User: A tryptophan sits among the residues this 73-residue minibinder is modelled against on its target, peptide methionine sulfoxide reductase MsrB.

Target: MAQNKIEKSEEDWKSVLTPEQYHVLRQKGTERPFSGNLYYNKEKGIYTCAACGQELFSSDTKFESGTGWPSFYDVISSDRVRLHEDNSYFMKRIEVVCSRCGSHLGHVFEDGPEPTGQRYCINSVSLGFTKEEDTGKEKE

Starting binder: SRKKLLEALEELKNEVFMQIGAEEFDYEKLNEPEAVYKAMKEFAKKNPNLSKEKKEALKSLMDMAKFLMKELQ

In silico complex, binder last:
């Protein structure tokens, strides 16, 4: 289930995001391949929206794509993202945005592995990461 | 409009890596649309048994490269 929506002015977003985060998350930029630390991350845990903290992807669906961006064959739940057609640059692509804050995450393609056939190609800069050992026991 | 075309070139370079993969190409050497076009044409020639999806991606990438070659002259 998606969290309550967050609305901020673009000035407020600029004040809380790094310039690179703002460029990617709010201005729909794409980080260069292999530039983000989470491409190489193999730890178990949950990937979150770097802007608003919403849980988006599980490490269980992360796979090595050879592209230079974090890749997932599924979202944690379908309500965590929204998909938009993006027909820029003579190419038809499907943009993936965070459903809570509307931030740009990346694109989804249909050349992914089983079981879904999908490849969510996501900017490392758009993601935060919470290790499994840090996620599950806040109320213990 | 030139700024927009340079942004399109950056997206083309990223799309090469997204669709084809990183091991065949050096991102820093894909500085110009012609370099992208030549790289894609050579890749297609070396890999005649690509999936239909990859063949379509290569066509789109080459078409975009040709467009940018014309517009950035």
């Amino acid at each position: 289930m998606a969290q309550n929506k967050i609305e901020k002015s673009e000035e407020d977003w600029k004040s809380v995001l790094t310039p690179e985060q703002y460029h990617v998350l709010r201005q729909k930029g794409t980080e260069r391949p292999f530039s983000g630390n989470l491409y190489y991350n193999k730890e178990k845990g949950i990937y979150t929206c770097a802007a608003c903290g919403q849980e988006l992807f599980s490490s269980d669906t992360k796979f090595e794509s050879g592209t230079g961006w974090p890749s997932f064959y599924d979202v944690i739940s379908s309500d965590r993202v929204r998909l938009h057609e993006d027909n820029s640059y003579f190419m038809k692509r499907i943009e993936v945005v965070c459903s809570r804050c509307g931030s740009h995450l990346g694109h989804v393609f249909e050349d992914g592995p089983e079981p879904t056939g999908q490849r969510y190609c996501i900017n490392s800069v758009s993601l935060g990461f919470t290790k499994e050992e840090d996620t599950g026991k806040e109320k213990e | 409009s030139r700024k927009k075309l340079l942004e399109a070139l950056e997206e083309l370079k990223n799309e090469v890596f997204m669709q084809i993969g990183a091991e065949e190409f050096d991102y820093e050497k894909l500085n110009e649309p012609e370099a992208v076009y030549k790289a894609m044409k050579e890749f297609a020639k070396k890999n005649p048994n690509l999936s239909k999806e990859k063949k379509e991606a290569l066509k789109s990438l080459m078409d975009m490269a040709k467009f940018l070659m014309k517009e950035l002259q």

How do they meet?

Reply: Every structure and binding effect here is computed, not measured. The binder's first helix lies across that tryptophan, the target's Trp69. The following loop reaches the target's Arg32 and Gly66, and the third helix meets its Tyr89, Phe90 and Met91.

User: Is the E7V, E11I variant going to bind the target worse?

Reply: No, about equally in the prediction, so the start remains the running best. Binder Glu7 only grazes target Tyr89, and valine makes no lasting contact. Binder Ile11 still rests on Tyr89 but loses the glutamate's salt bridge to target Arg93, which suggests that bridge is dispensable.

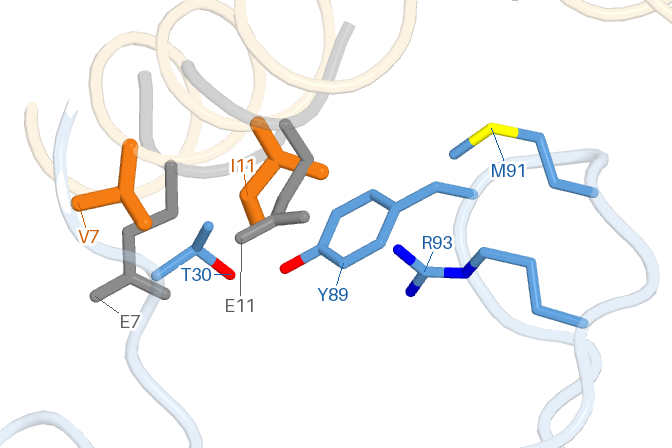
E7V and E11I near target Thr30, Tyr89, Met91 and Arg93, with old side chains gray, new ones orange and target residues blue. The close-ups each come from a single predicted structure, whose polar contacts are dashed; some don't hold up in repeat predictions, and the text doesn't count them.

User: Is the design a worse binder after D63K than the running best is?

Reply: No, it is predicted to bind better, and D63K is kept. On the binder's third helix, Asp63 has no stable contact, whereas lysine lies against target Phe90. Its longer hydrocarbon stem probably suits the aromatic ring.

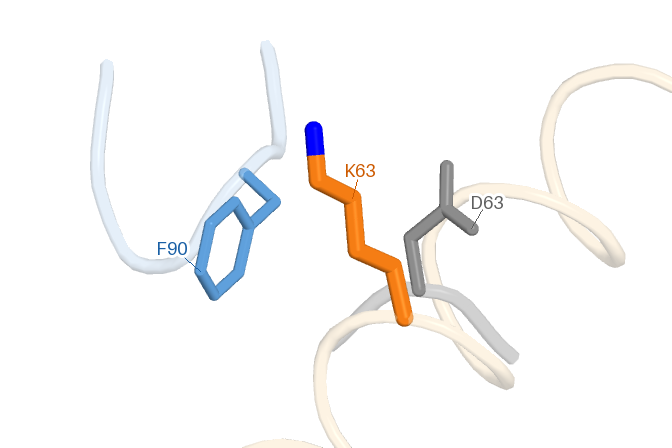
D63K beside target Phe90.

User: I'm thinking about A22L. Worth it?

Reply: Probably not; binding is predicted to fall. Ala22 in the binder's loop nestles against target Phe34 and Thr67 and forms a backbone-to-backbone hydrogen bond with target Gly66. Leucine holds none of these, probably because its bulk keeps the loop from approaching closely.

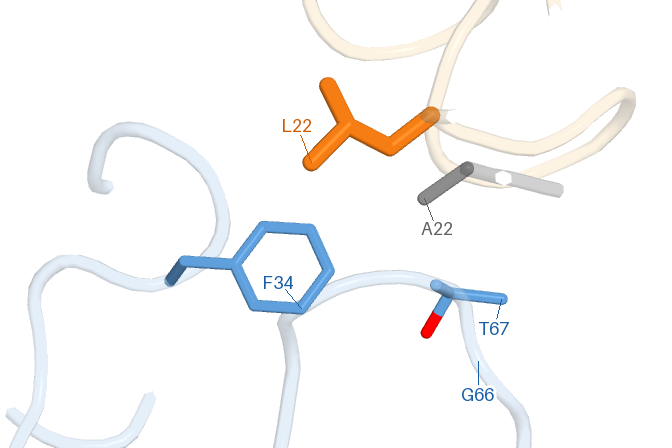
A22L with target Phe34, Gly66 and Thr67.

User: Would you label Q19V with E28D a gain, a loss or neutral for binding?

Reply: A predicted loss. Beforehand, binder Gln19 touches target Phe109, and binder Glu28 forms a salt bridge with target Arg32. Afterwards the binder cannot be placed reliably, so there are no contacts to compare, and this design alone cannot assign blame.

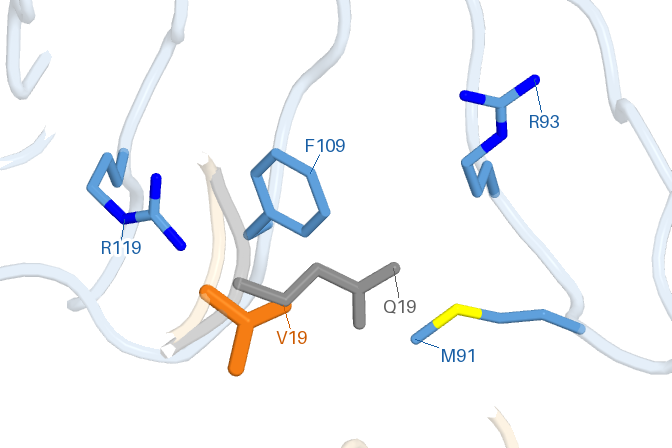
Q19V with target Met91, Arg93, Phe109 and Arg119.

User: Is N14G deleterious to binding?

Reply: Yes, it is predicted to be deleterious. Asn14 on the binder's first helix fits against target Thr30 and Trp69, while glycine only brushes Trp69. Losing that fit probably matters, and glycine may also loosen the helix.

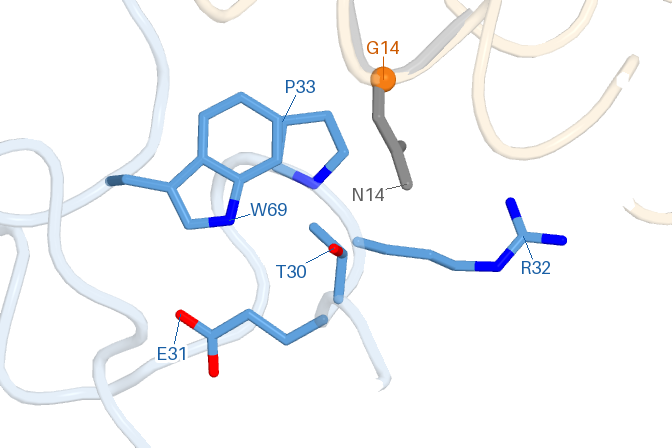
N14G with target Thr30, Pro33 and Trp69.

User: Is the E15Q variant going to bind worse?

Reply: No, far better by prediction, and it becomes the running best. Binder Gln15 keeps the glutamate's packing against target Met91 and Arg93 without its salt bridge to Arg93. Elsewhere, binder Glu11 gains a hydrogen bond to target Thr30 and binder Glu53 meets target Asp111, while binder Ser60 loses a hydrogen bond to the backbone of target Phe90. A neutral amide may be cheaper to bury here than a charge.

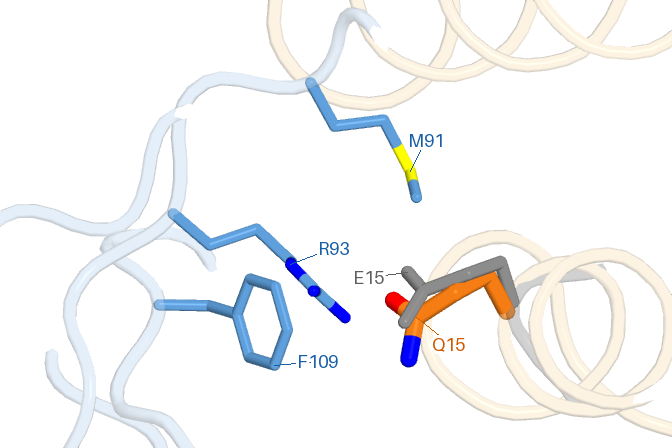
E15Q with target Met91, Arg93 and Phe109.

User: Does Q19Y make a worse binder than the running best?

Reply: Yes, it is expected to bind far worse. Tyrosine keeps the contact with target Phe109 and adds target Met91, but the binder's Met18, Glu53 and Lys63 lose the target's Cys121, Asp111 and Phe90, respectively. The ring may shift how the binder sits.

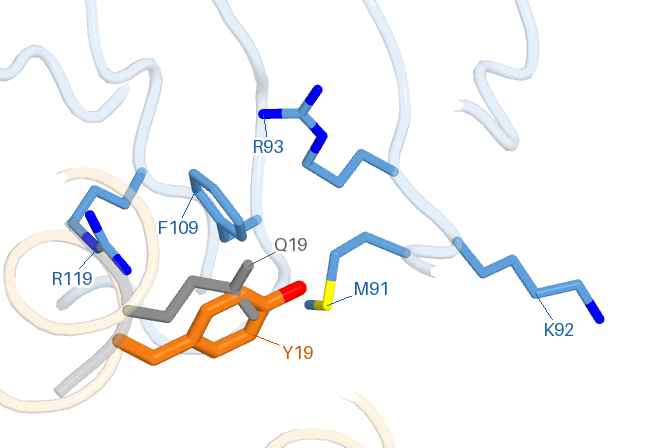
Q19Y with target Met91, Arg93 and Phe109.

User: How about F67Y? Is that worth making?

Reply: Not for binding; no real change is expected, and the binder keeps Phe67. Either ring leans on target Phe90 from the third helix, and the added hydroxyl seems to contribute nothing.

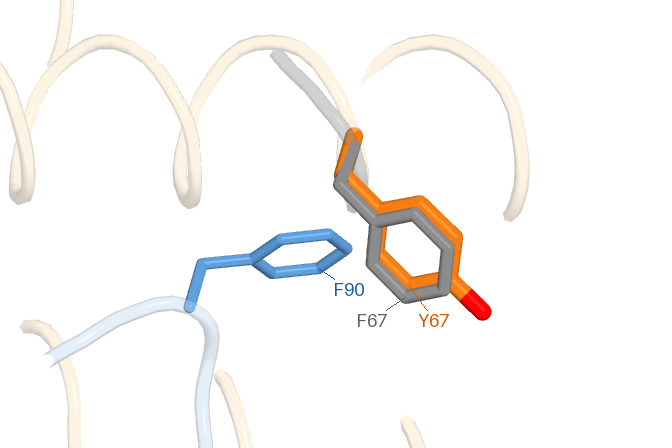
F67Y beside target Phe90.

User: Label E10L as gain, loss or neutral.

Reply: Neutral, as modelled, so it is not carried forward. Binder Glu10 only skims target Arg32, and leucine finds no consistent partner. This first-helix position appears peripheral.

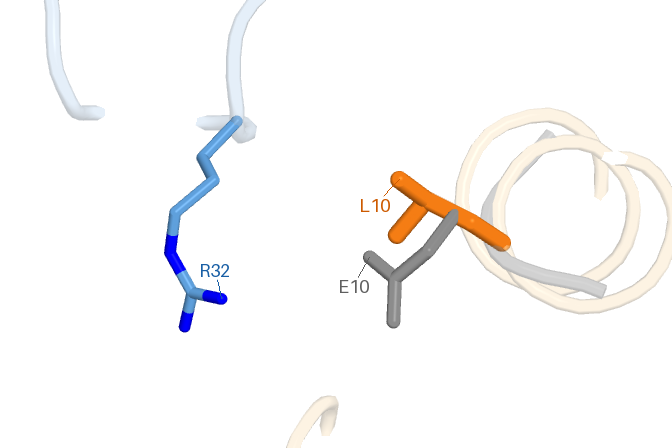
E10L beside target Arg32.

User: Does F17H harm binding?

Reply: Yes, predicted binding drops. Binder Phe17 sits against target Pro33, Phe34 and Trp69. Histidine loses Phe34, and the backbone hydrogen bond from binder Ala22 to target Gly66 goes too. A smaller, more polar ring probably fills this hydrophobic patch less well.

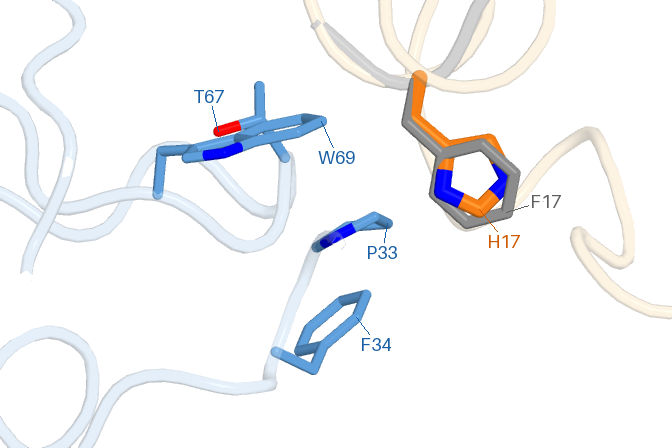
F17H with target Pro33, Phe34 and Trp69.

User: Will the Q19M variant bind the target worse?

Reply: Yes, far worse in the prediction. Methionine touches target Met91 as well as the glutamine's partner, target Phe109, so the contacts don't explain the drop. Since designs with valine, tyrosine and methionine here all lose, glutamine's polar amide may matter.

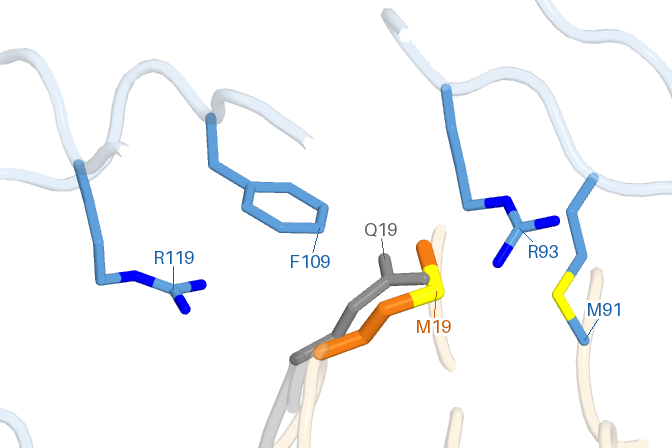
Q19M with target Met91, Arg93 and Phe109.

User: After E24P and M64L, is this a worse binder than the running best?

Reply: No, it is computed to bind better, and both replacements are kept. Binder position 64 trades methionine's contact with target Tyr89 for leucine's with target Phe90. Binder position 24 has no lasting contact either way, though proline may stiffen the loop. Either replacement, or both, could be responsible.

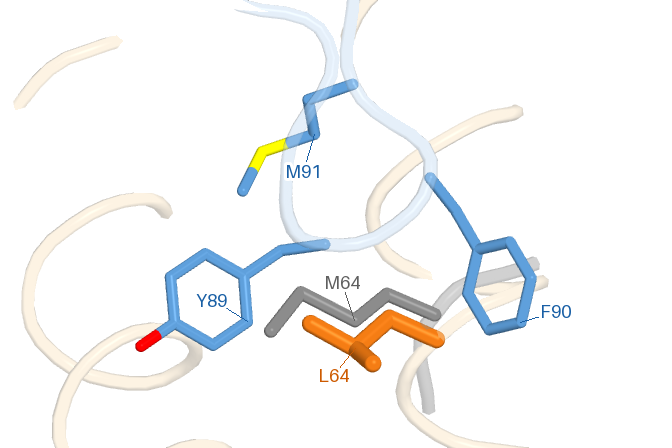
M64L with target Tyr89, Phe90 and Met91.

User: Is E28D worth it by itself?

Reply: Not for binding; about the same strength is expected, so binder Glu28 stays. The shorter aspartate still pairs with target Arg32. That points to Q19V as the likelier cause of the earlier joint loss, although the binder has changed since.

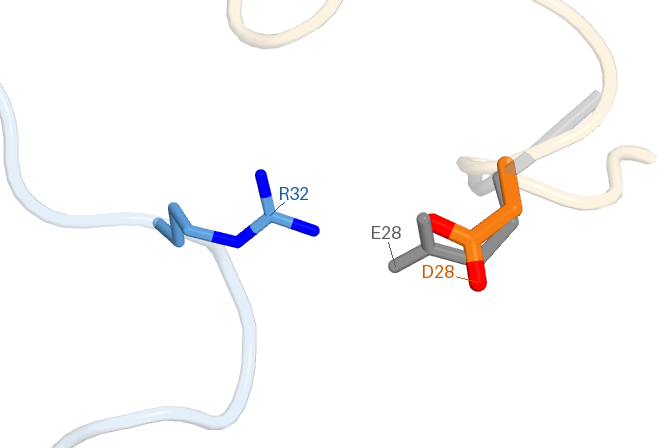
E28D beside target Arg32.

User: Gain, loss or neutral for N14M?

Reply: A large predicted loss. Asparagine's close fit against target Thr30 and Trp69 gives way to glancing contacts with target residues 30 to 33 and Trp69. Binder Leu61 gains target Met91, but the binder's Glu11, Gln19 and Lys63 lose their interactions with the target's Thr30, Phe109 and Phe90, respectively. Together with glycine's result, this suggests a space suited to a compact polar side chain.

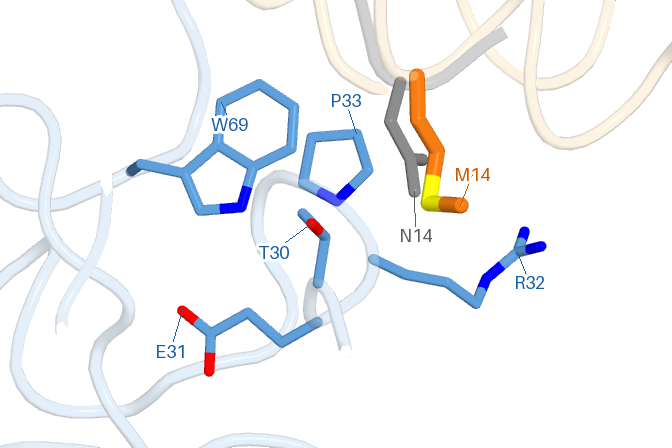
N14M with target Thr30, Glu31, Arg32, Pro33 and Trp69.

User: Is M18Y deleterious to binding?

Reply: Yes, severely so by prediction. Binder Met18 lies against target Trp69, Phe109 and Cys121, and its backbone hydrogen-bonds to target Arg119. Tyrosine keeps all that, adds packing and a hydrogen bond with target His107, and bonds to the backbones of His107 and Cys121. The contacts alone don't explain the loss. MsrB acts on oxidized methionine, so this pocket may suit a slender, flexible chain better than a rigid ring.

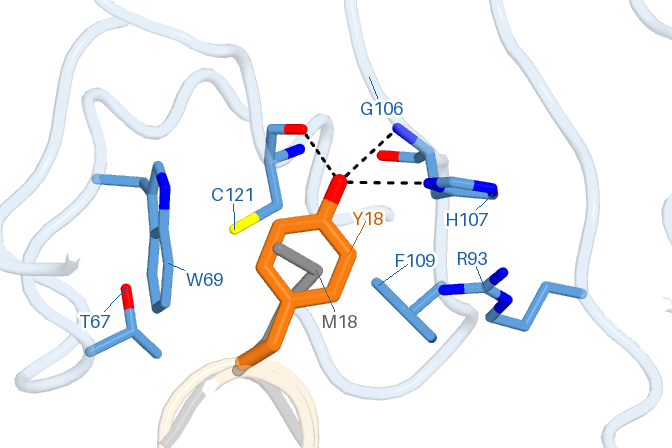
M18Y with target Trp69, His107, Phe109 and Cys121.

User: Is the K63R variant going to bind worse?

Reply: No, about equally as modelled, so binder Lys63 stays. Both side chains are long and positive, and both lie against target Phe90, which probably makes them interchangeable.

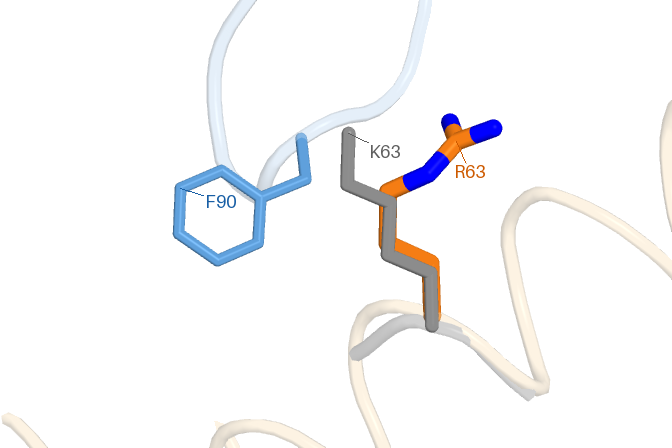
K63R beside target Phe90.

User: Which design is best overall?

Reply: The one carrying E15Q, E24P, D63K and M64L. It is predicted to bind far better than the start, with a confidently modelled interface.

Final binder: SRKKLLEALEELKNQVFMQIGAEPFDYEKLNEPEAVYKAMKEFAKKNPNLSKEKKEALKSLMKLAKFLMKELQ

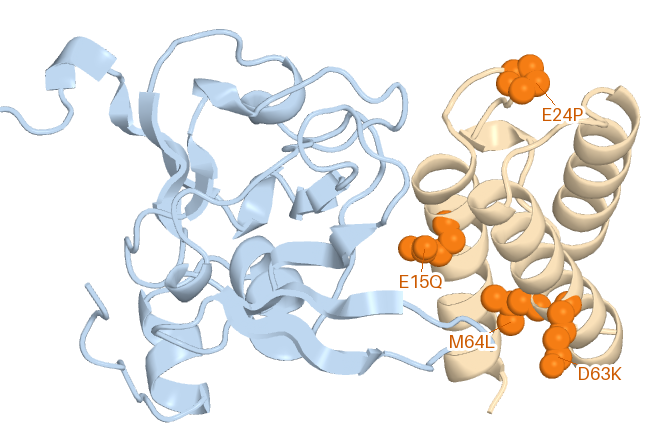
The final complex, with the target pale blue, the binder pale orange and side chains that differ from the start as orange spheres.

User: So what does this target want from a binder?

Reply: The predictions favor a first helix that presents a flexible Met18 and a hydrophobic, aromatic Phe17 around target Trp69, flanked by neutral amides at binder positions 14, 15 and 19. In the binder's loop they favor a small Ala22 whose backbone can reach target Gly66, and accept either acid at position 28 opposite target Arg32.

On the third helix, they favor surrounding target Phe90 with a long, positive side chain at binder position 63 and an aromatic ring at 67. Binder Leu64 joins them, though it is supported only together with Pro24.

They disfavor leucine at binder position 22, glycine or methionine at 14, histidine at 17, tyrosine at 18 and more hydrophobic replacements at 19, even where the new side chain adds contacts.